Researcher: The target is a cupin domain-containing protein from Spirochaetota. Its site consists mostly of loops, with some strand residues, and mixes acidic, basic and hydrophobic patches. The binder is an antibody Fv.

Target sequence: MIKKKNEMVTSVREKMRGGNGSVLATSLMDEGTIAHCRLFSELKLEKGCSIGQHDHVNETEYYLITGGQGIVTEADGEKTVSAGDLVITGGGASHAIRNEGDEPLTFIALIILD

Starting design: VH: QVQLVQSGAEVKKPGASVKVSCKASGYNFDLYAHHWVRQAPGQGLEWMGRIYPDGVTAKYAPRLQDRVTMTRDTSTSTVYMELSSLRSEDTAVYYCARLSRLEENYWGQGTTVTVSS VL: DVVMTQSPLSLPVTLGQPASISCKSSQSLDDDDLGTNLNWFQQRPGQSPRRLIYEASKRDSGVPDRFSGSGSGTDFTLKISRVEAEDVGVYYCMQNDYSSVTFGQGTRLEIK

Structure prediction before any mutation:
């Protein structure tokens, strides 16, 4: 079965998690349609946009980077990520991500509940 | 055109069971969870639960958990709700619905279930 | 469990006048990932419910612009700028999250 792109809702999240600018969020599957999953979306951050620092308790968030470059801030510092990289945050750990590059930063975000 | 078409009205005695069907059309049935909501005469809306598209996972309202079962048949694009050990307070209109946070919401026409001795 | 409390429960309104309905939740409905999880539904007499507002303030397709939603956190409001005869019915606030769906008690809007 195929879900077409025009069946997906895109919205803008301003200052997501206390970050800067906007995040363009495309819902791939809505909350409550996949068991044990509360988010399955494609996120797009233009230059200078960010998602602020936040933690994940009783859940794990996965970012699969699909385009551009990002800077992920974890408890032990900042780390550069690029297309193909997987960011994994759970067990009470925290992260932030920002785009300081010239290309849009795009990634798939998936949140699985414990 | 999205449609949720429910089975017809039912009259039941206390202690019996009822199984209501809801046939979906106009969208990909396997992409969505389906919900059941009931409304007793003159009362508000009460969520009963949802069945996920995996066909094995369901979540039920705690008040009804011991008496409700939700199932689905992908081959006919149909969801079912079965309520057992019926009581007079189960008299209500039963709705199936596709309830999405961001996507469109669709409701069946409702099925009246009357429980009387 | 999220408890949704509406006020008033009965709302008689003169035709053409504004109407306002309050909904309070027992916990914040703000979600930094998914948006504010507050919906408003209308149920006309003898009909299935219909969503009017999602994400607290966004009108669903085909909903007249006289309907508006506002609020965040635990306090939300549905407004009808000029009530028309077709607006008679019961209005419900609703949250739909991963764990459950919860409706308010409903507000019956009537023309007086």
């Amino acid at each position: 079965m195929i879900k077409k792109k025009n069946e997906m809702v895109t919205s803008v999240r301003e200052k997501m998690r206390g970050g800067n600018g906007s995040v363009l969020a495309t819902s791939l599957m809505d909350e409550g349609t996949i068991a044990h999953c509360r988010l399955f979306s494609e996120l797009k951050l233009e230059k200078g946009c960010s998602i602020g620092q936040h933690d994940h308790v009783n859940e794990t968030e996965y970012y699969l980077i699909t385009g551009g470059q990002g800077i992920v801030t974890e408890a032990d510092g900042e780390k550069t990520v690029s297309a193909g990289d997987l960011v994994i945050t759970g067990g009470g750990a925290s992260h932030a991500i920002r785009n300081e590059g010239d290309e849009p930063l795009t990634f798939i975000a998936l949140i699985i509940l414990d | 055109q999205v449609q949720l078409v429910q089975s017809g009205a039912e009259v039941k005695k206390p202690g019996a069971s009822v199984k209501v069907s809801c046939k979906a059309s106009g969208y990909n049935f396997d992409l969505y969870a389906h919900h059941w909501v009931r409304q007793a005469p003159g009362q508000g809306l009460e969520w009963m639960g949802r069945i996920y598209p995996d066909g094995v996972t369901a979540k039920y309202a705690p008040r009804l958990q011991d008496r409700v079962t939700m199932t689905r048949d992908t081959s006919t694009s149909t969801v079912y709700m079965e309520l057992s050990s019926l009581r007079s307070e189960d008299t209500a209109v039963y709705y199936c619905a596709r309830l999405s946070r961001l996507e469109e919401n669709y409701w069946g026409q409702g099925t009246t279930v009357t429980v009387s001795s | 469990d999220v408890v949704m409390t509406q006020s008033p429960l009965s709302l008689p309104v003169t035709l053409g006048q504004p109407a306002s309905i309050s909904c309070k939740s027992s916990q914040s409905l703000d979600d930094d990932d998914l948006g504010t999880n507050l919906n408003w539904f209308q149920q006309r007499p003898g009909q299935s419910p219909r969503r009017l507002i999602y994400e607290a303030s966004k009108r669903d397709s085909g909903v007249p612009d006289r309907f508006s939603g506002s609020g965040s956190g635990t306090d939300f409001t549905l407004k009808i700028s000029r009530v028309e005869a077709e607006d008679v019915g019961v209005y419900y606030c609703m949250q739909n999250d991963y764990s459950s769906v919860t409706f308010g008690q409903g507000t019956r809007l009537e023309i007086k």

Modeller: All structures and binding effects here are computed rather than measured. Numbering is sequential along each chain, and binder residues are marked VH or VL. At the start, salt bridges join VH R101 to target E31, VH E103 to target K3, and VL D33 to target R17 and R38. VH Y52 lies along the target loop from G32 to A35.

Researcher: What does the first step, VH R101N + VL D97E, do?

Modeller: Computed binding goes down sharply. Asparagine keeps the backbone hydrogen bond to target D30, but offers target E31 a hydrogen bond in place of a salt bridge. VL Y98 also stops resting against that glutamate, while VL 97 stays marginal. The lost charge pairing is the likely cause, though neither substitution is isolated.

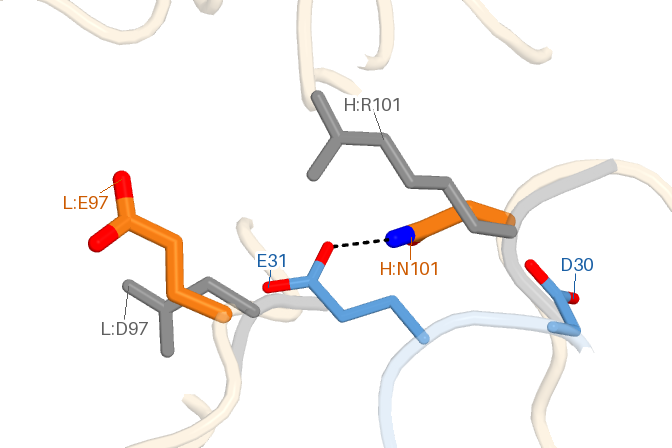
VH R101N + VL D97E near target D30 and E31, with old side chains in gray, new ones in orange and target residues in blue. Only one of the repeated predictions is pictured each time, with dashes for its possible hydrogen bonds; the description keeps to bonds found in a majority of the models.

Researcher: And VH N28P + VL D32T?

Modeller: The predicted effect is negative. Proline loses the contact VH N28 has with target M1. Threonine forms a hydrogen bond to target R17, and VL D33 gains a backbone hydrogen bond to target R13, but these apparently do not compensate.

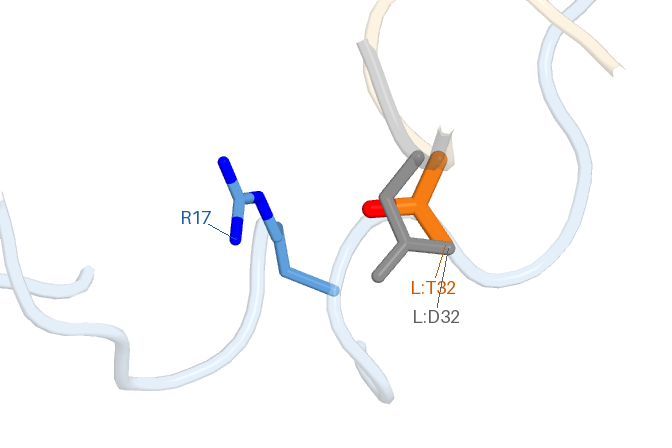
VL D32T beside target R17.

Researcher: How about VH Y52F + VH S100I + VL Y98L?

Modeller: Computed binding is about the same, so the start remains the working design. Phenylalanine keeps the loop contacts except target T33, and isoleucine only grazes the target. Leucine loses the backbone hydrogen bond to target E31, but still touches target E31 and L113 and adds R38.

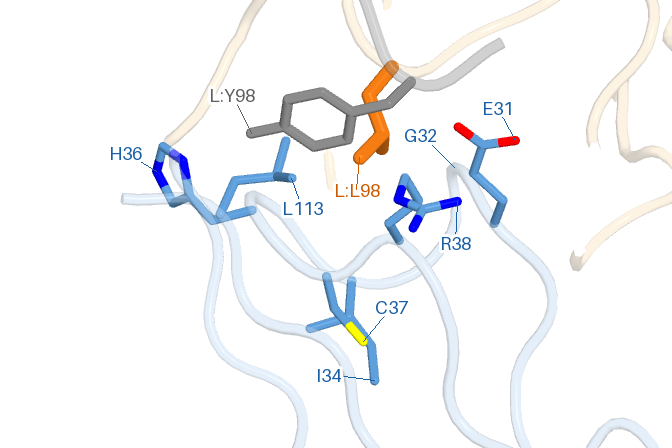
VL Y98L among target residues including E31, R38 and L113.

Researcher: What happens with VH Y32W + VH S100T + VL D32N?

Modeller: This is predicted to destabilize the complex. Both VH positions remain peripheral, and VL N32 still meets target R17, now without a complementary charge. Elsewhere, VH E103 loses its salt bridge to target K3 and VL D33 leaves target L39, either of which may contribute.

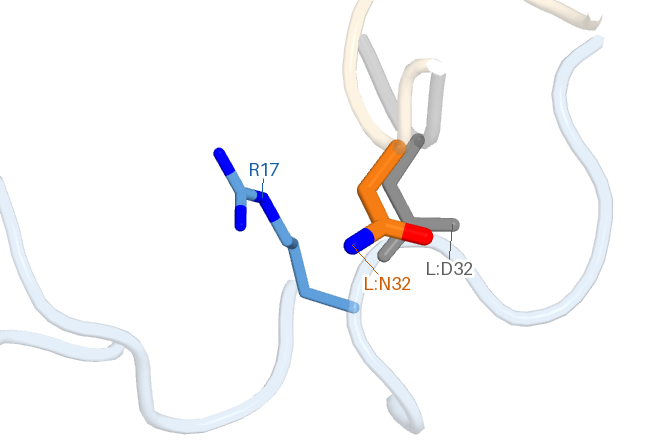
VL D32N beside target R17.

Researcher: And VH D54E + VL D97G?

Modeller: Computed binding goes down. Neither position has much target contact before or after, so the cost may be indirect. The VH E103 bridge to target K3 disappears, as do the VL D33 contact with target L39 and the VL Y98 backbone hydrogen bond to target E31.

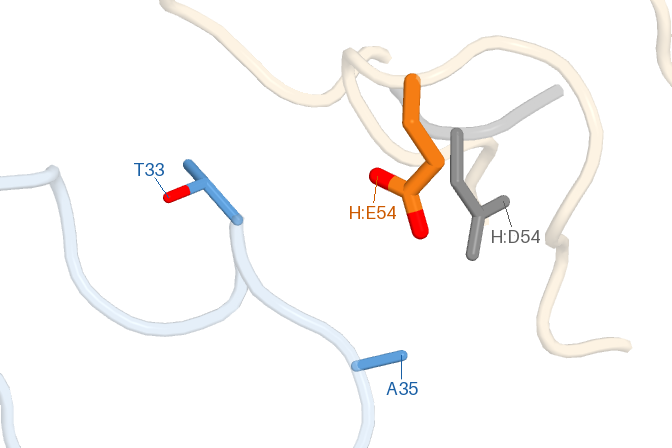
VH D54E near target T33 and A35.

Researcher: What about VH D54E + VH S100V?

Modeller: The predicted effect is again negative. Glutamate loses the faint contact with target A35, and valine, like serine, only brushes target D30. The VH E103 bridge to target K3 is missing here too, and its repeated loss in unfavorable steps suggests that it matters.

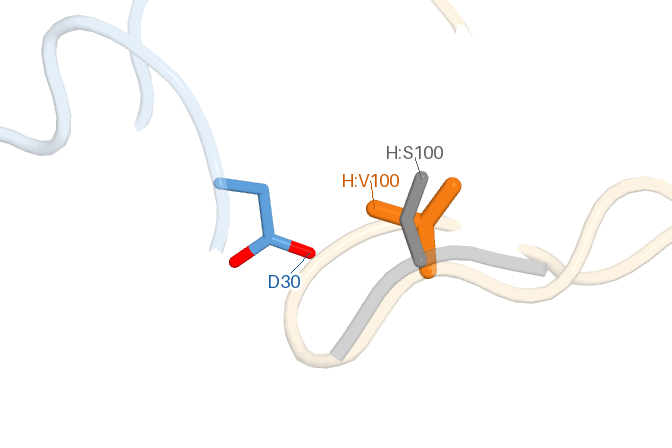
VH S100V near target D30.

Researcher: What does VL N96M do alone?

Modeller: Computed binding goes up, and the substitution enters the working design. A polar amide gives way to a longer, hydrophobic side chain, but both hardly reach target E31. The contacts do not explain the gain.

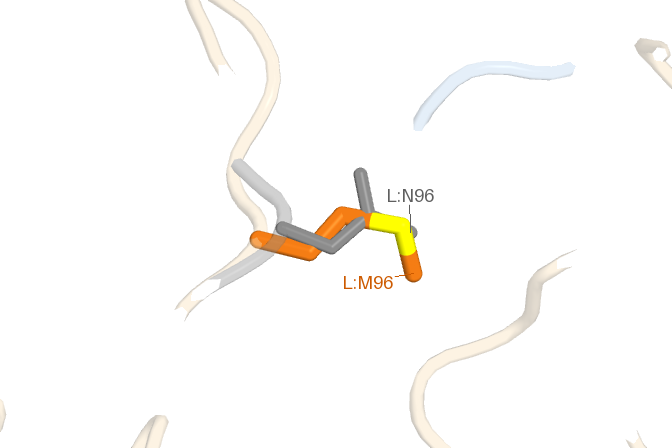
VL N96M, with no target residue close enough to be drawn.

Researcher: On that background, how does VH P53N + VL S99N fare?

Modeller: The pair is predicted to stabilize the complex, and both are carried forward. VH N53 keeps proline's contact with target T33, adds target I34 and makes a backbone-to-backbone hydrogen bond with target T33. VH R50 also gains a hydrogen bond to the target G32 backbone. Replacing proline frees a backbone NH and relaxes the chain, which plausibly helps the loops pair. VL 99 has no persistent target contact, though its contribution cannot be excluded.

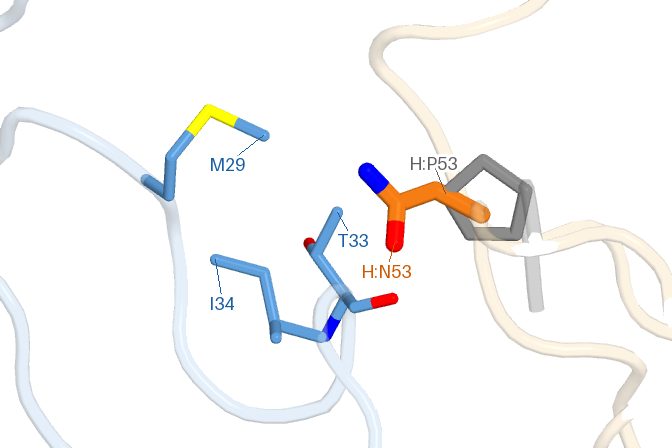
VH P53N beside target M29, T33 and I34.

Researcher: And VH L31G + VH Y52F + VL D32P?

Modeller: The predicted effect is positive, and all three join the working design. Glycine gives up leucine's close contacts with target M1 and K3, and VH D30 loosens from target M1. Phenylalanine covers target G32 through A35 as tyrosine does, and proline stays against target R17. These contacts offer no clear reason for the gain, and no single substitution can take the credit.

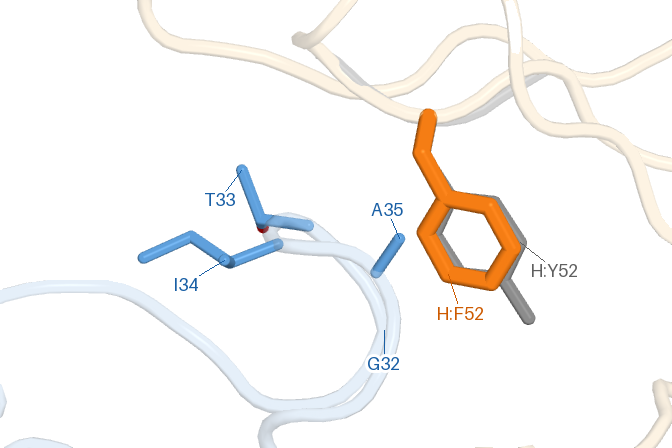
VH Y52F along target G32, T33, I34 and A35.

Researcher: What follows from VH R50H + VH L102N?

Modeller: Computed binding is essentially unchanged, so neither is kept. Histidine preserves the hydrogen bond to the target G32 backbone, and asparagine touches target V9 as leucine does. Quite different side chains seem able to fill these roles.

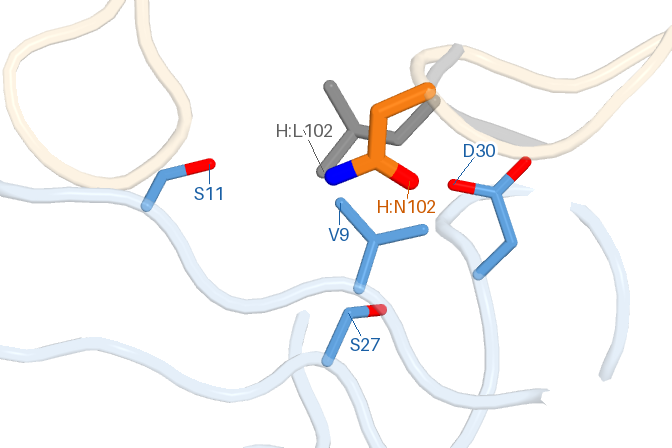
VH L102N near target V9, S11, S27 and D30.

Researcher: And VH S100N by itself?

Modeller: The predicted effect is neutral, and serine stays. In the working design it hydrogen bonds to target D30, which asparagine only skims. VH L102 and VH E103 gain backbone hydrogen bonds to that aspartate, but VH E103 also brings a like charge close, so gains and losses may cancel.

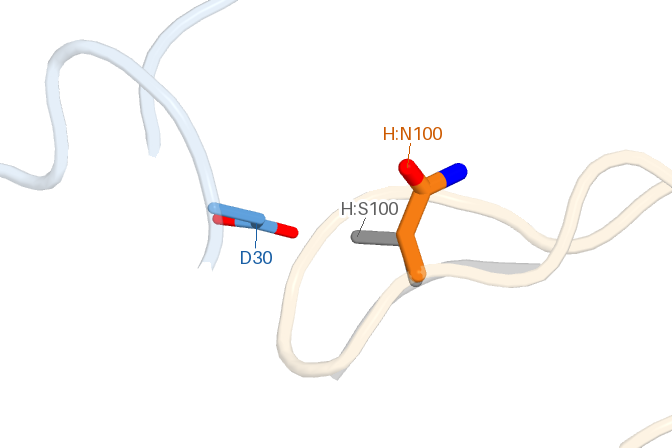
VH S100N near target D30.

Researcher: What about VH D30E + VH S100D + VH L102F?

Modeller: Computed binding holds level, and the working design stands. VH E30 sits more closely against target M1. Phenylalanine keeps target V9 and adds target S27 and D30, with a backbone hydrogen bond to the latter. However, VH D100 replaces serine's hydrogen bond with a negative charge beside target D30, and that repulsion may offset the added contact.

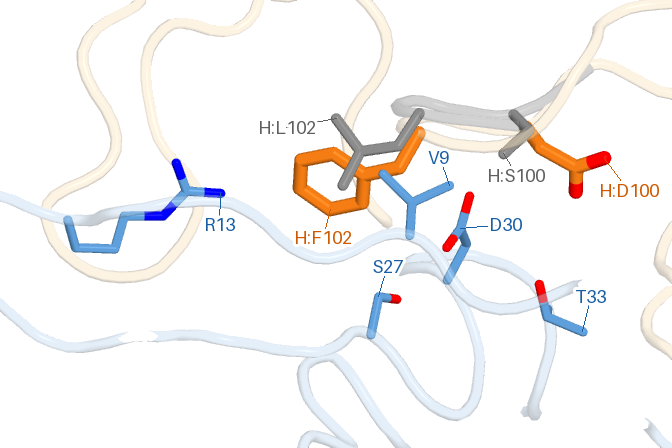
VH L102F + VH S100D near target V9, R13, S27, D30 and T33.

Researcher: How does VH L102I + VL P32W + VL Y98I do?

Modeller: This step is predicted to destabilize the complex and is dropped. VH I102 still meets target V9, and VL W32 still meets target R17. VL I98 keeps most of tyrosine's contacts, but swaps target A35 for G32 and, lacking a hydroxyl, loses the hydrogen bond to the target H36 backbone. That loss or tryptophan's bulk could be responsible, but the effects are not separated.

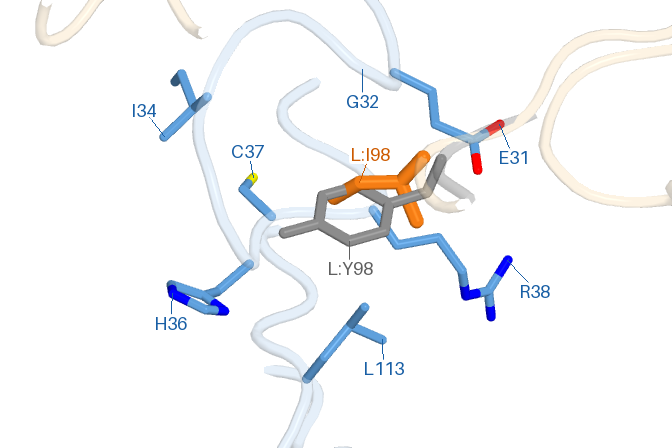
VL Y98I among target residues including E31, G32, H36, C37 and L113.

Researcher: And VH N53H?

Modeller: There is no clear predicted effect, so asparagine remains. Histidine retains the contacts with target T33 and I34, including the backbone pairing, and also reaches target M29. This fits the idea that the backbone matters more here than the side chain.

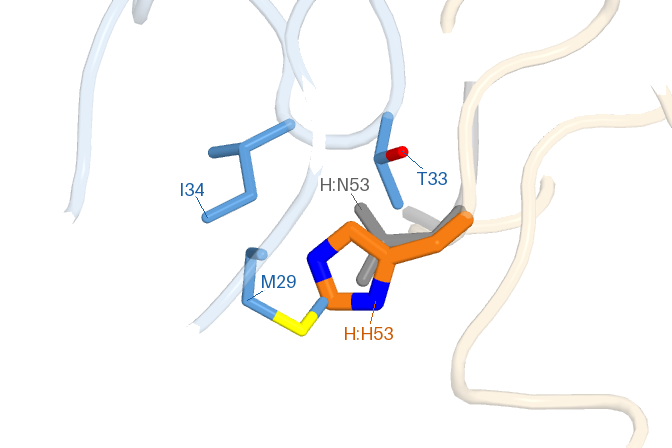
VH N53H beside target M29, T33 and I34.

Researcher: What does VH Y32F do?

Modeller: Computed binding stays about where it is, and tyrosine is retained. It only grazes target K3, E7 and T33, while phenylalanine grazes target T33 alone. The hydroxyl appears to contribute little.

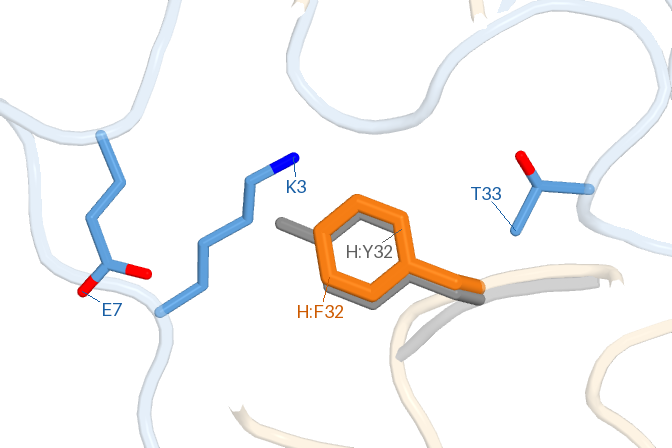
VH Y32F near target K3, E7 and T33.

Researcher: And VH T57W?

Modeller: The predicted effect is neutral, so it is not adopted. Tryptophan keeps threonine's contact with target A35 and extends to target H36. There seems to be room for a large ring, but little reward for it.

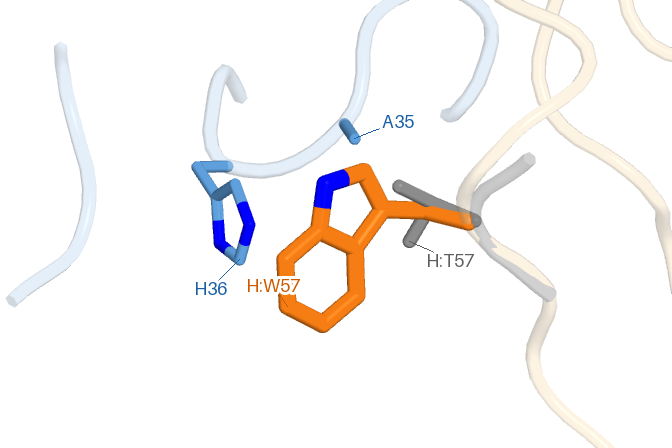
VH T57W beside target A35 and H36.

Researcher: Which design is best overall?

Modeller: The working design with VH L31G + VH Y52F + VH P53N + VL D32P + VL N96M + VL S99N. Its computed binding is far above that of the start, and its interface is predicted with confidence.

Final design: VH: QVQLVQSGAEVKKPGASVKVSCKASGYNFDGYAHHWVRQAPGQGLEWMGRIFNDGVTAKYAPRLQDRVTMTRDTSTSTVYMELSSLRSEDTAVYYCARLSRLEENYWGQGTTVTVSS VL: DVVMTQSPLSLPVTLGQPASISCKSSQSLDDPDLGTNLNWFQQRPGQSPRRLIYEASKRDSGVPDRFSGSGSGTDFTLKISRVEAEDVGVYYCMQMDYNSVTFGQGTRLEIK

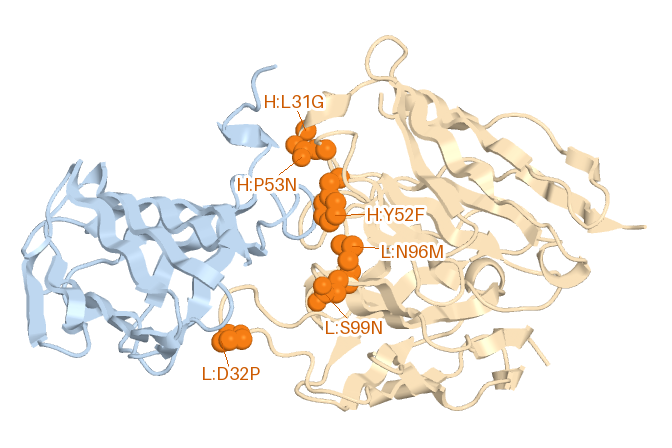
The whole final complex, with the target in pale blue, the binder in pale orange and side chains that differ from the start as orange spheres.

Researcher: What does this target want from a binder?

Modeller: The predictions favor matched charges: arginine at VH 101 for target E31, glutamate at VH 103 for target K3, and aspartate at VL 33 for target R17 and R38. Along target G32 to A35, they favor an aromatic ring at VH 52, a hydrogen bond donor at VH 50 and a residue at VH 53 whose backbone can pair with target T33, such as asparagine or histidine.

VL L34 supplies hydrophobic contact with target L39, and VL Y98 spans target E31, H36 and L113. Tyrosine is the safer choice there, although leucine is tolerated in an early combination. Methionine at VL 96 is favored on its own evidence, whereas VH G31, VL P32 and VL N99 are supported only in combination.

The predictions argue against removing the positive charge at VH 101, and against combinations that disturb the salt bridge to target K3, even from peripheral positions. Extra bulk at VH 53, VH 57 or VH 102 adds contact in these steps without raising computed binding.